# A nanobody against a Neolewinella agarilytica sorting domain

An arginine near the end of a target strand is the landmark of this site: the starting nanobody's CDR2 gathers around it, while CDR3 runs along the same strand. The target is the Por secretion system C-terminal sorting domain-containing protein of Neolewinella agarilytica, possibly just one domain of it.

Target sequence: MVNINFTAEASGEAVLSLTDMMGRTISQRSLQVTEGLQTQTVDLSNTASGAYLLRVNVDGRQMVKRIVRQ

Starting nanobody: QVQLVESGGGVVQTGDSLMLSCTVSGHTSGIAANGWFRQTPRKQREFVAAIFVVDDTPIYGNSVKGRFTVSRDNAKNMVYLRMNSLKPEDTAVYFCAVDLNKEWVFVQAEYWDYWGQGTQVTVSS

A model of the two together, with the target as the first chain:
């Protein structure tokens, strides 16, 4: 499990996508958020070791974080 | 303070390959990612690719995935964009950019900290 934080600038839907380095979607989920700091977890327990990309789409913004599975 | 200079632009034909280079200089120790954007007249800058400095993990925009490759040479302070299978819609001014944000890379151009002046790529039919 990996904790992540992001800020929503308005209430709405946030979409979280996890992909591997080949671009294959590992998981994707949506949640309703309110304005402010959001704390979420990403489950990597069934993934191979290596680097992954977490994409968050919220408020018309897309942001990407690199996550490493040990 | 970071300076960026792009090179390698030009006129090519549909299906050709081209490699762009970006020389990165100045205070480079705070850089978290290097990136490439492109812009056509009357449109916003479009995210093309980025690369994390820590381990060279790449990020690609959907329109270029599978055709473009971003890479770095840290010893030379160079960032590269290899563009294969070029199409007329790839015609644009290409910008090299730097992001200092250690947490997140945003695909929106306004979140990037330093920019080069751009190099023109034109792909003929």
């Amino acid at each position: 499990m990996v904790n992540i934080n992001f800020t929503a600038e308005a209430s709405g839907e946030a979409v979280l996508s996890l992909t591997d380095m080949m671009g294959r979607t590992i998981s994707q989920r949506s949640l309703q958020v309110t304005e402010g700091l959001q704390t979420q977890t990403v489950d990597l327990s069934n993934t191979a070791s290596g680097a992954y990309l977490l994409r968050v789409n919220v408020d018309g913004r897309q942001m990407v974080k690199r996550i490493v599975r040990q | 303070q970071v300076q960026l200079v792009e090179s390698g632009g030009g006129v090519v034909q549909t299906g050709d390959s081209l490699m762009l280079s970006c020389t990165v200089s100045g205070h480079t120790s705070g850089i978290a990612a290097n990136g490439w954007f492109r812009q056509t007249p009357r449109k916003q800058r479009e995210f093309v690719a980025a690369i994390f400095v820590v381990d060279d993990t790449p990020i690609y925009g959907n329109s270029v995935k599978g055709r473009f490759t971003v890479s770095r040479d840290n010893a030379k302070n160079m960032v590269y964009l290899r563009m294969n299978s070029l199409k007329p819609e790839d015609t644009a001014v290409y910008f090299c950019a730097v992001d200092l944000n250690k947490e997140w890379v945003f695909v929106q151009a306004e979140y990037w900290d330093y920019w080069g002046q751009g190099t023109q790529v034109t792909v003929s039919s």

All structures and effects here come from computation, not experiment. Numbering is sequential along each chain, and residues are the nanobody's unless labelled as the target's. Each candidate is built on the best design so far, called the template.

## The CDR3 strand pairing

Against the template, E103D/W104M/Q108T/Y111Q loses heavily on predicted affinity. No reliable complex emerges. The template's W104 hydrogen-bonds to the backbone of target N5 and lies against target F6, L54, V56, M63, V64 and K65. Methionine probably cannot fill that space, though any of the substitutions could contribute.

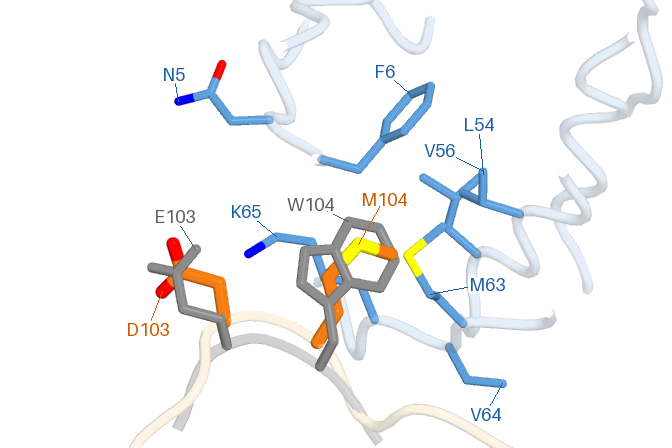
W104M and E103D near target F6, M63 and K65, with old side chains gray, new ones orange and target residues blue. Dashes in these pictures mark polar contacts in a single prediction; some don't hold up in repeat predictions, and the text doesn't count them.

The predicted effect of E103I/F106V/V107I/Y111R on binding is a large reduction. The model cannot place this candidate with confidence. F106 and Y111 rest on target M63 and R61, so I suspect lost aromatic surface and repulsion between arginines.

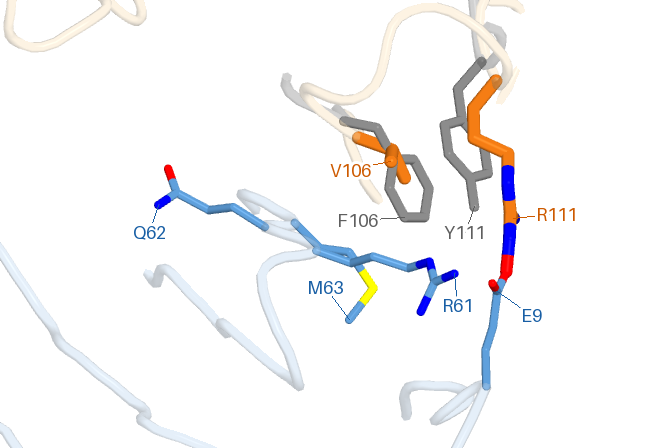
F106V and Y111R near target R61 and M63.

Engineered into the template, D55N/V107I greatly loosens modelled binding. The docking becomes uncertain. Asparagine cannot keep D55's salt bridge to target R66, while isoleucine adds bulk where the backbone of V107 pairs with target Q62.

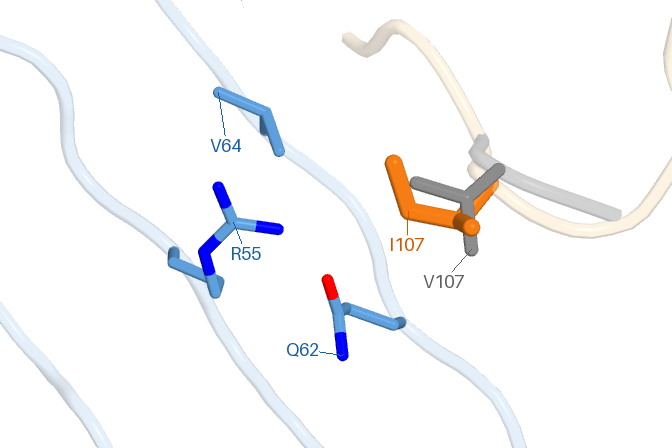
V107I beside target R55, Q62 and V64.

Predicted binding after V105S/Y111M is far worse than the template's. There is no dependable pose. V105 pairs with target V64 through its backbone, and serine may hold that strand shape less well. The ring against target R61 also goes.

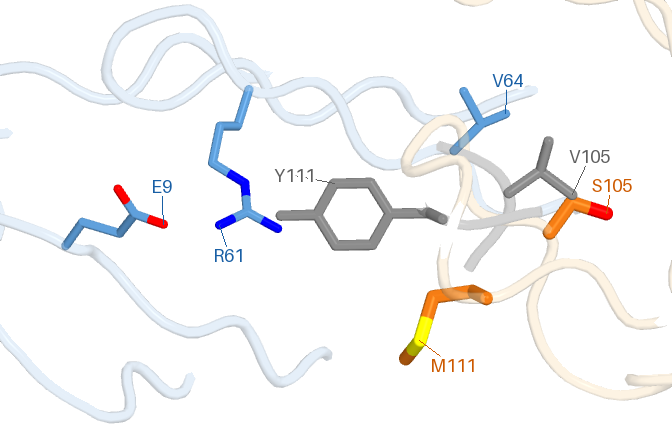
V105S and Y111M with target E9, R61 and V64.

## CDR2 and the middle of the strand

F52W/V107L is predicted to bind more strongly than the template. F52 lies only against target R66, whereas W52 also reaches target L53, V64 and K65. L107 keeps valine's contacts with target Q62, and E103 gains a salt bridge to target K65. The broader ring is the likelier cause, although it is not tested alone. This candidate becomes the template.

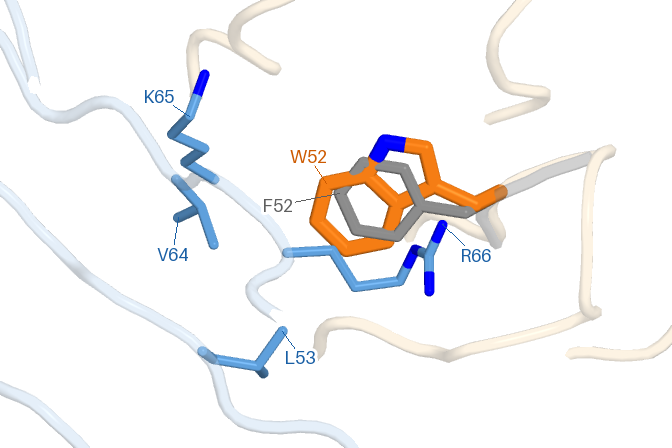
F52W against target L53, V64, K65 and R66.

D55Q/V105E loses badly to the template on computed affinity. No convincing pose is found. Glutamine removes the charge that pairs with target R66, and glutamate puts an acid where valine supports the pairing with target V64.

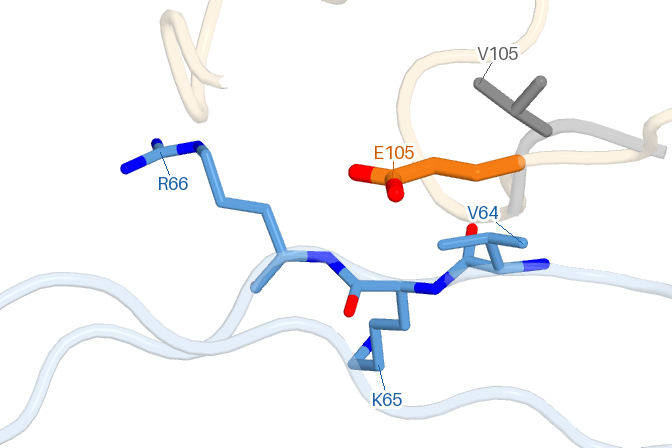
V105E overlaid on the earlier pose, near target V64, K65 and R66.

The modelled effect of V105I/L107T is a reduction in binding. Both backbone pairings survive, T107 adds a hydrogen bond to the backbone of target Q62, and Y111 gains one to target E9. These contacts do not explain the drop.

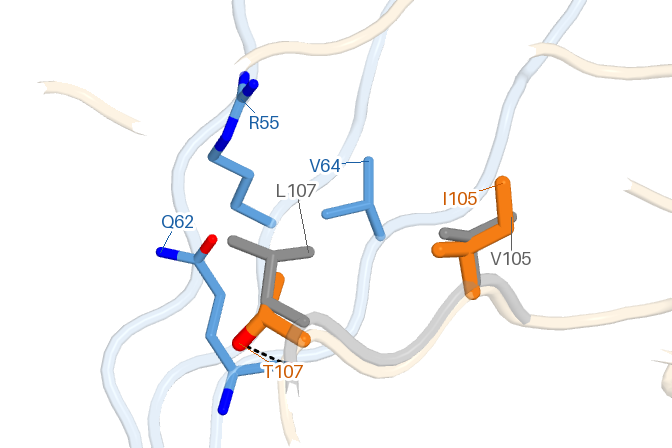
L107T and V105I near target R55, Q62 and V64.

I59N/V105T loosens predicted binding. Position 59 leaves target V64 to touch target L53 and hydrogen-bond with target R55, while T105 keeps its backbone pairing. W104 gains packing on target I4 and F6, but W52 loses target K65, and the nanobody's own K65 approaches the like-charged target R55. The new hydrogen bond apparently does not cover these costs.

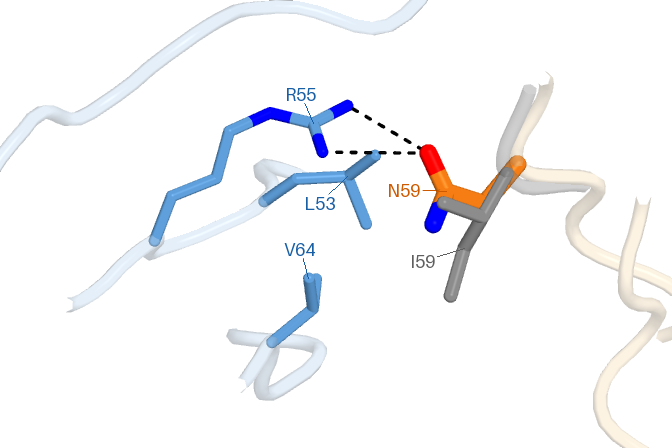
I59N among target L53, R55 and V64.

## The charged flanks of CDR3

Computed binding after E103G/Y111F is much worse than the template's. The complex cannot be modelled reliably. Glycine gives up the salt bridge to target K65 and may make the loop floppier, while phenylalanine removes a hydroxyl near target R61.

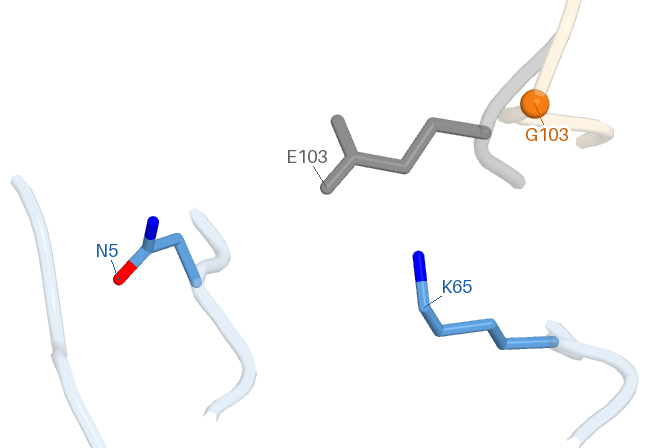
E103G overlaid on the earlier pose, near target N5 and K65.

P58A/F106Y/Q108Y/Y111K is expected to bind more strongly than the template. Y108 gives up glutamine's hydrogen bond to the backbone of target Q62, but stays on target R61 and both packs and hydrogen-bonds with target E9. K111 trades contact with target R61 for a salt bridge to that same glutamate. Y106 remains on target M63, A58 makes no lasting contact, and L107 now reaches target V64. Engaging the acid plausibly helps, though no single substitution can take the credit. All are carried into the new template.

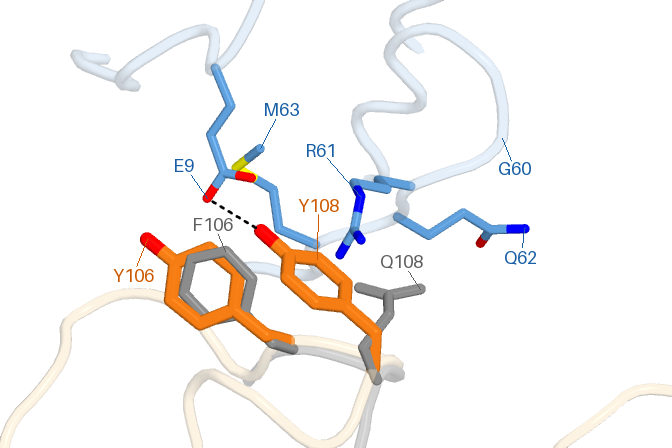
Q108Y and F106Y near target E9, R61 and M63.

Against the template, I59P/V105F/L107A/Y108T loses by a wide margin on predicted affinity. Its placement is unresolved. I59 and L107 both cover target V64, and Y108 spans target E9 and R61. Shrinking them probably strips away packing, and proline may also distort CDR2.

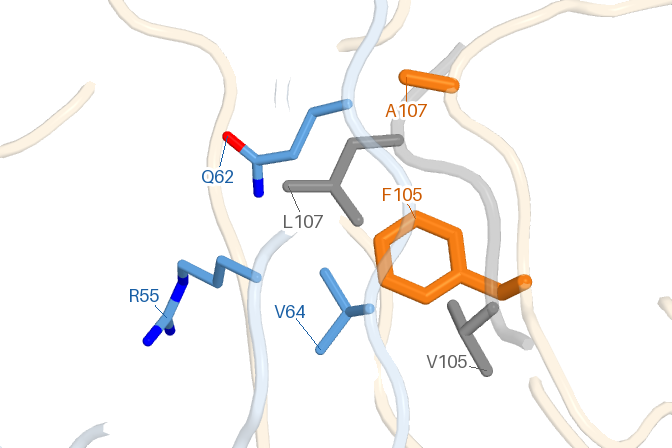
L107A and V105F near target Q62 and V64.

The computed effect of Y106I/Y108T is a large reduction in binding. I106 still lies on target M63, but T108 loses target E9 and only grazes target R61. That points toward the missing ring at 108, without clearing isoleucine.

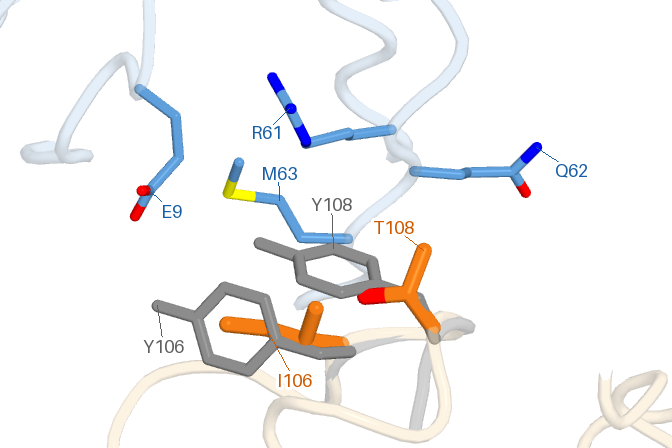
Y108T and Y106I near target E9, R61 and M63.

## The rim of the interface

Built into the template, T57I/D99L tightens predicted binding. T57 touches only target M21, while I57 also reaches target R66, whose long aliphatic stem suits a hydrophobic neighbor. Position 99 has no persistent target contact before or after, so any effect there is presumably indirect. Both substitutions pass into the template.

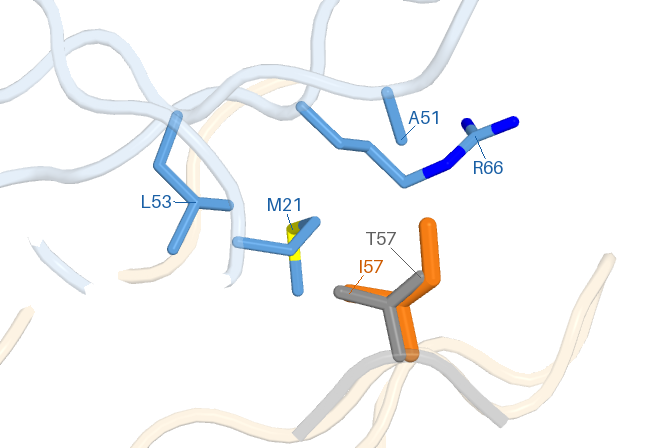
T57I near target M21 and R66.

Modelled binding after L107D/Y108H is worse than the template's. D107 adds a hydrogen bond to the backbone of target Q62 but loses target V64. H108 hydrogen-bonds to target R61 and lets go of target E9, which now has the like-charged E110 nearby. As with T107, an extra polar bond seems a poor substitute for leucine.

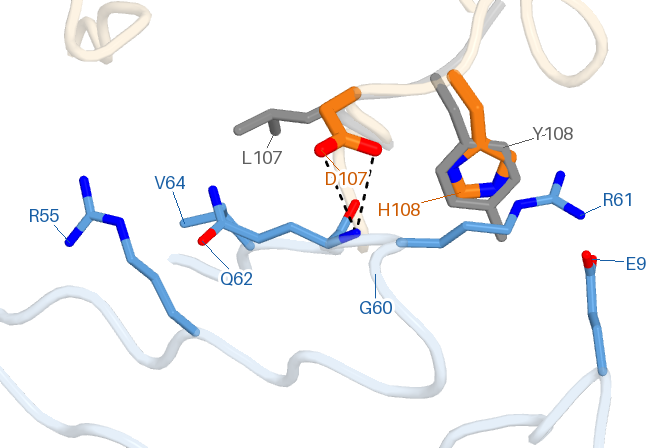
L107D and Y108H near target E9, R61, Q62 and V64.

I57Y/E110P is predicted to bind far less strongly than the template. No trustworthy pose results. Tyrosine may be too large for the spot between target M21 and R66, while proline removes E110's salt bridge to target R61 and constrains the loop.

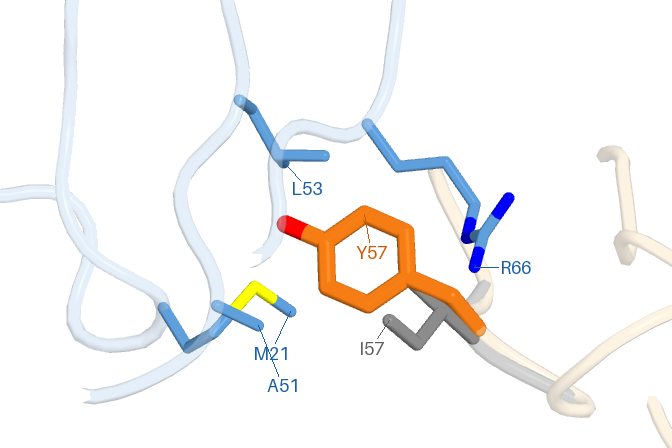
I57Y overlaid on the earlier pose, near target M21 and R66.

V54M/Y106F roughly ties the template on computed affinity. Either side chain at 54 only brushes target R66, and either ring at 106 rests on target M63. The tyrosine hydroxyl therefore looks dispensable.

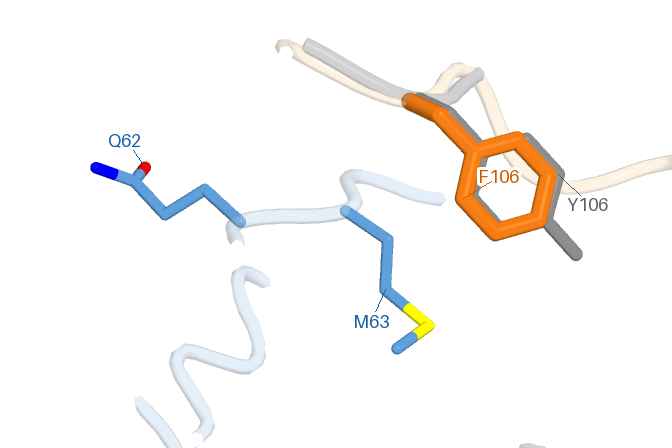
Y106F beside target Q62 and M63.

The predicted effect of D55P/Y106F/L107I/Y108S is a steep reduction in binding. P55 still touches target R66 but forms no salt bridge, and a new backbone hydrogen bond from V54 to that arginine does not rescue the candidate. I107 loses target V64, and S108 loses target E9 and R61. F106 keeps its contact and was tolerated just before, so the other substitutions are likelier causes.

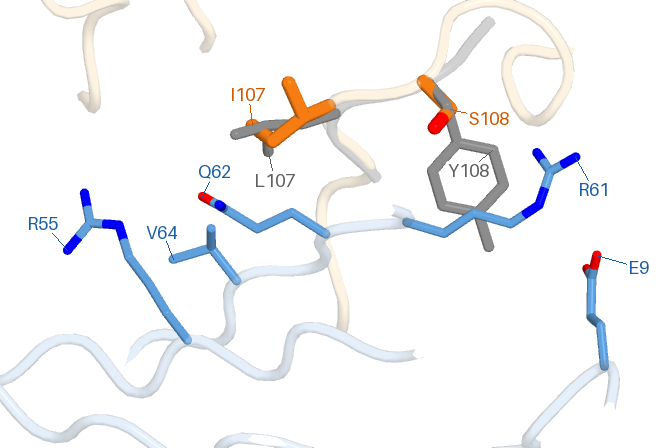
L107I and Y108S near target E9, R61, Q62 and V64.

## The whole interface

The best design is F52W/T57I/P58A/D99L/F106Y/V107L/Q108Y/Y111K. It is predicted to bind far better than the starting nanobody, with a confidently modelled interface.

Final nanobody: QVQLVESGGGVVQTGDSLMLSCTVSGHTSGIAANGWFRQTPRKQREFVAAIWVVDDIAIYGNSVKGRFTVSRDNAKNMVYLRMNSLKPEDTAVYFCAVLLNKEWVYLYAEKWDYWGQGTQVTVSS

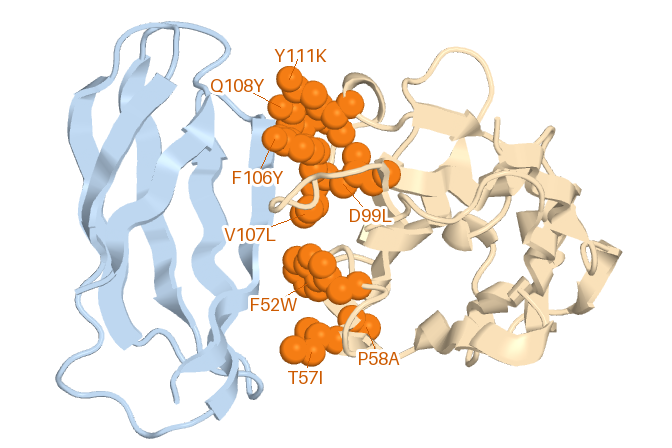
The final complex, with the target pale blue, the nanobody pale orange and side chains that differ from the start as orange spheres.

Every candidate combines substitutions, so preferences at single positions are inferences. The predictions favor a CDR3 that pairs its backbone with target Q62 and V64, using valine at 105 and leucine at 107. Around that pairing they favor broad rings: W104 in the hydrophobic patch near target F6, phenylalanine or tyrosine at 106 on target M63, and Y108 between target E9 and R61. In CDR2, they favor W52, I57 and I59 covering target M21, L53, V64 and R66.

They also favor complementary charges at the edges, with D55, E103 and E110 facing target R66, K65 and R61, and K111 facing target E9. The changes to avoid are those that recur in candidates with weaker predicted binding: removing these acids, putting a small side chain at 108, replacing V105, or trading hydrophobic packing at 59 or 107 for an extra hydrogen bond.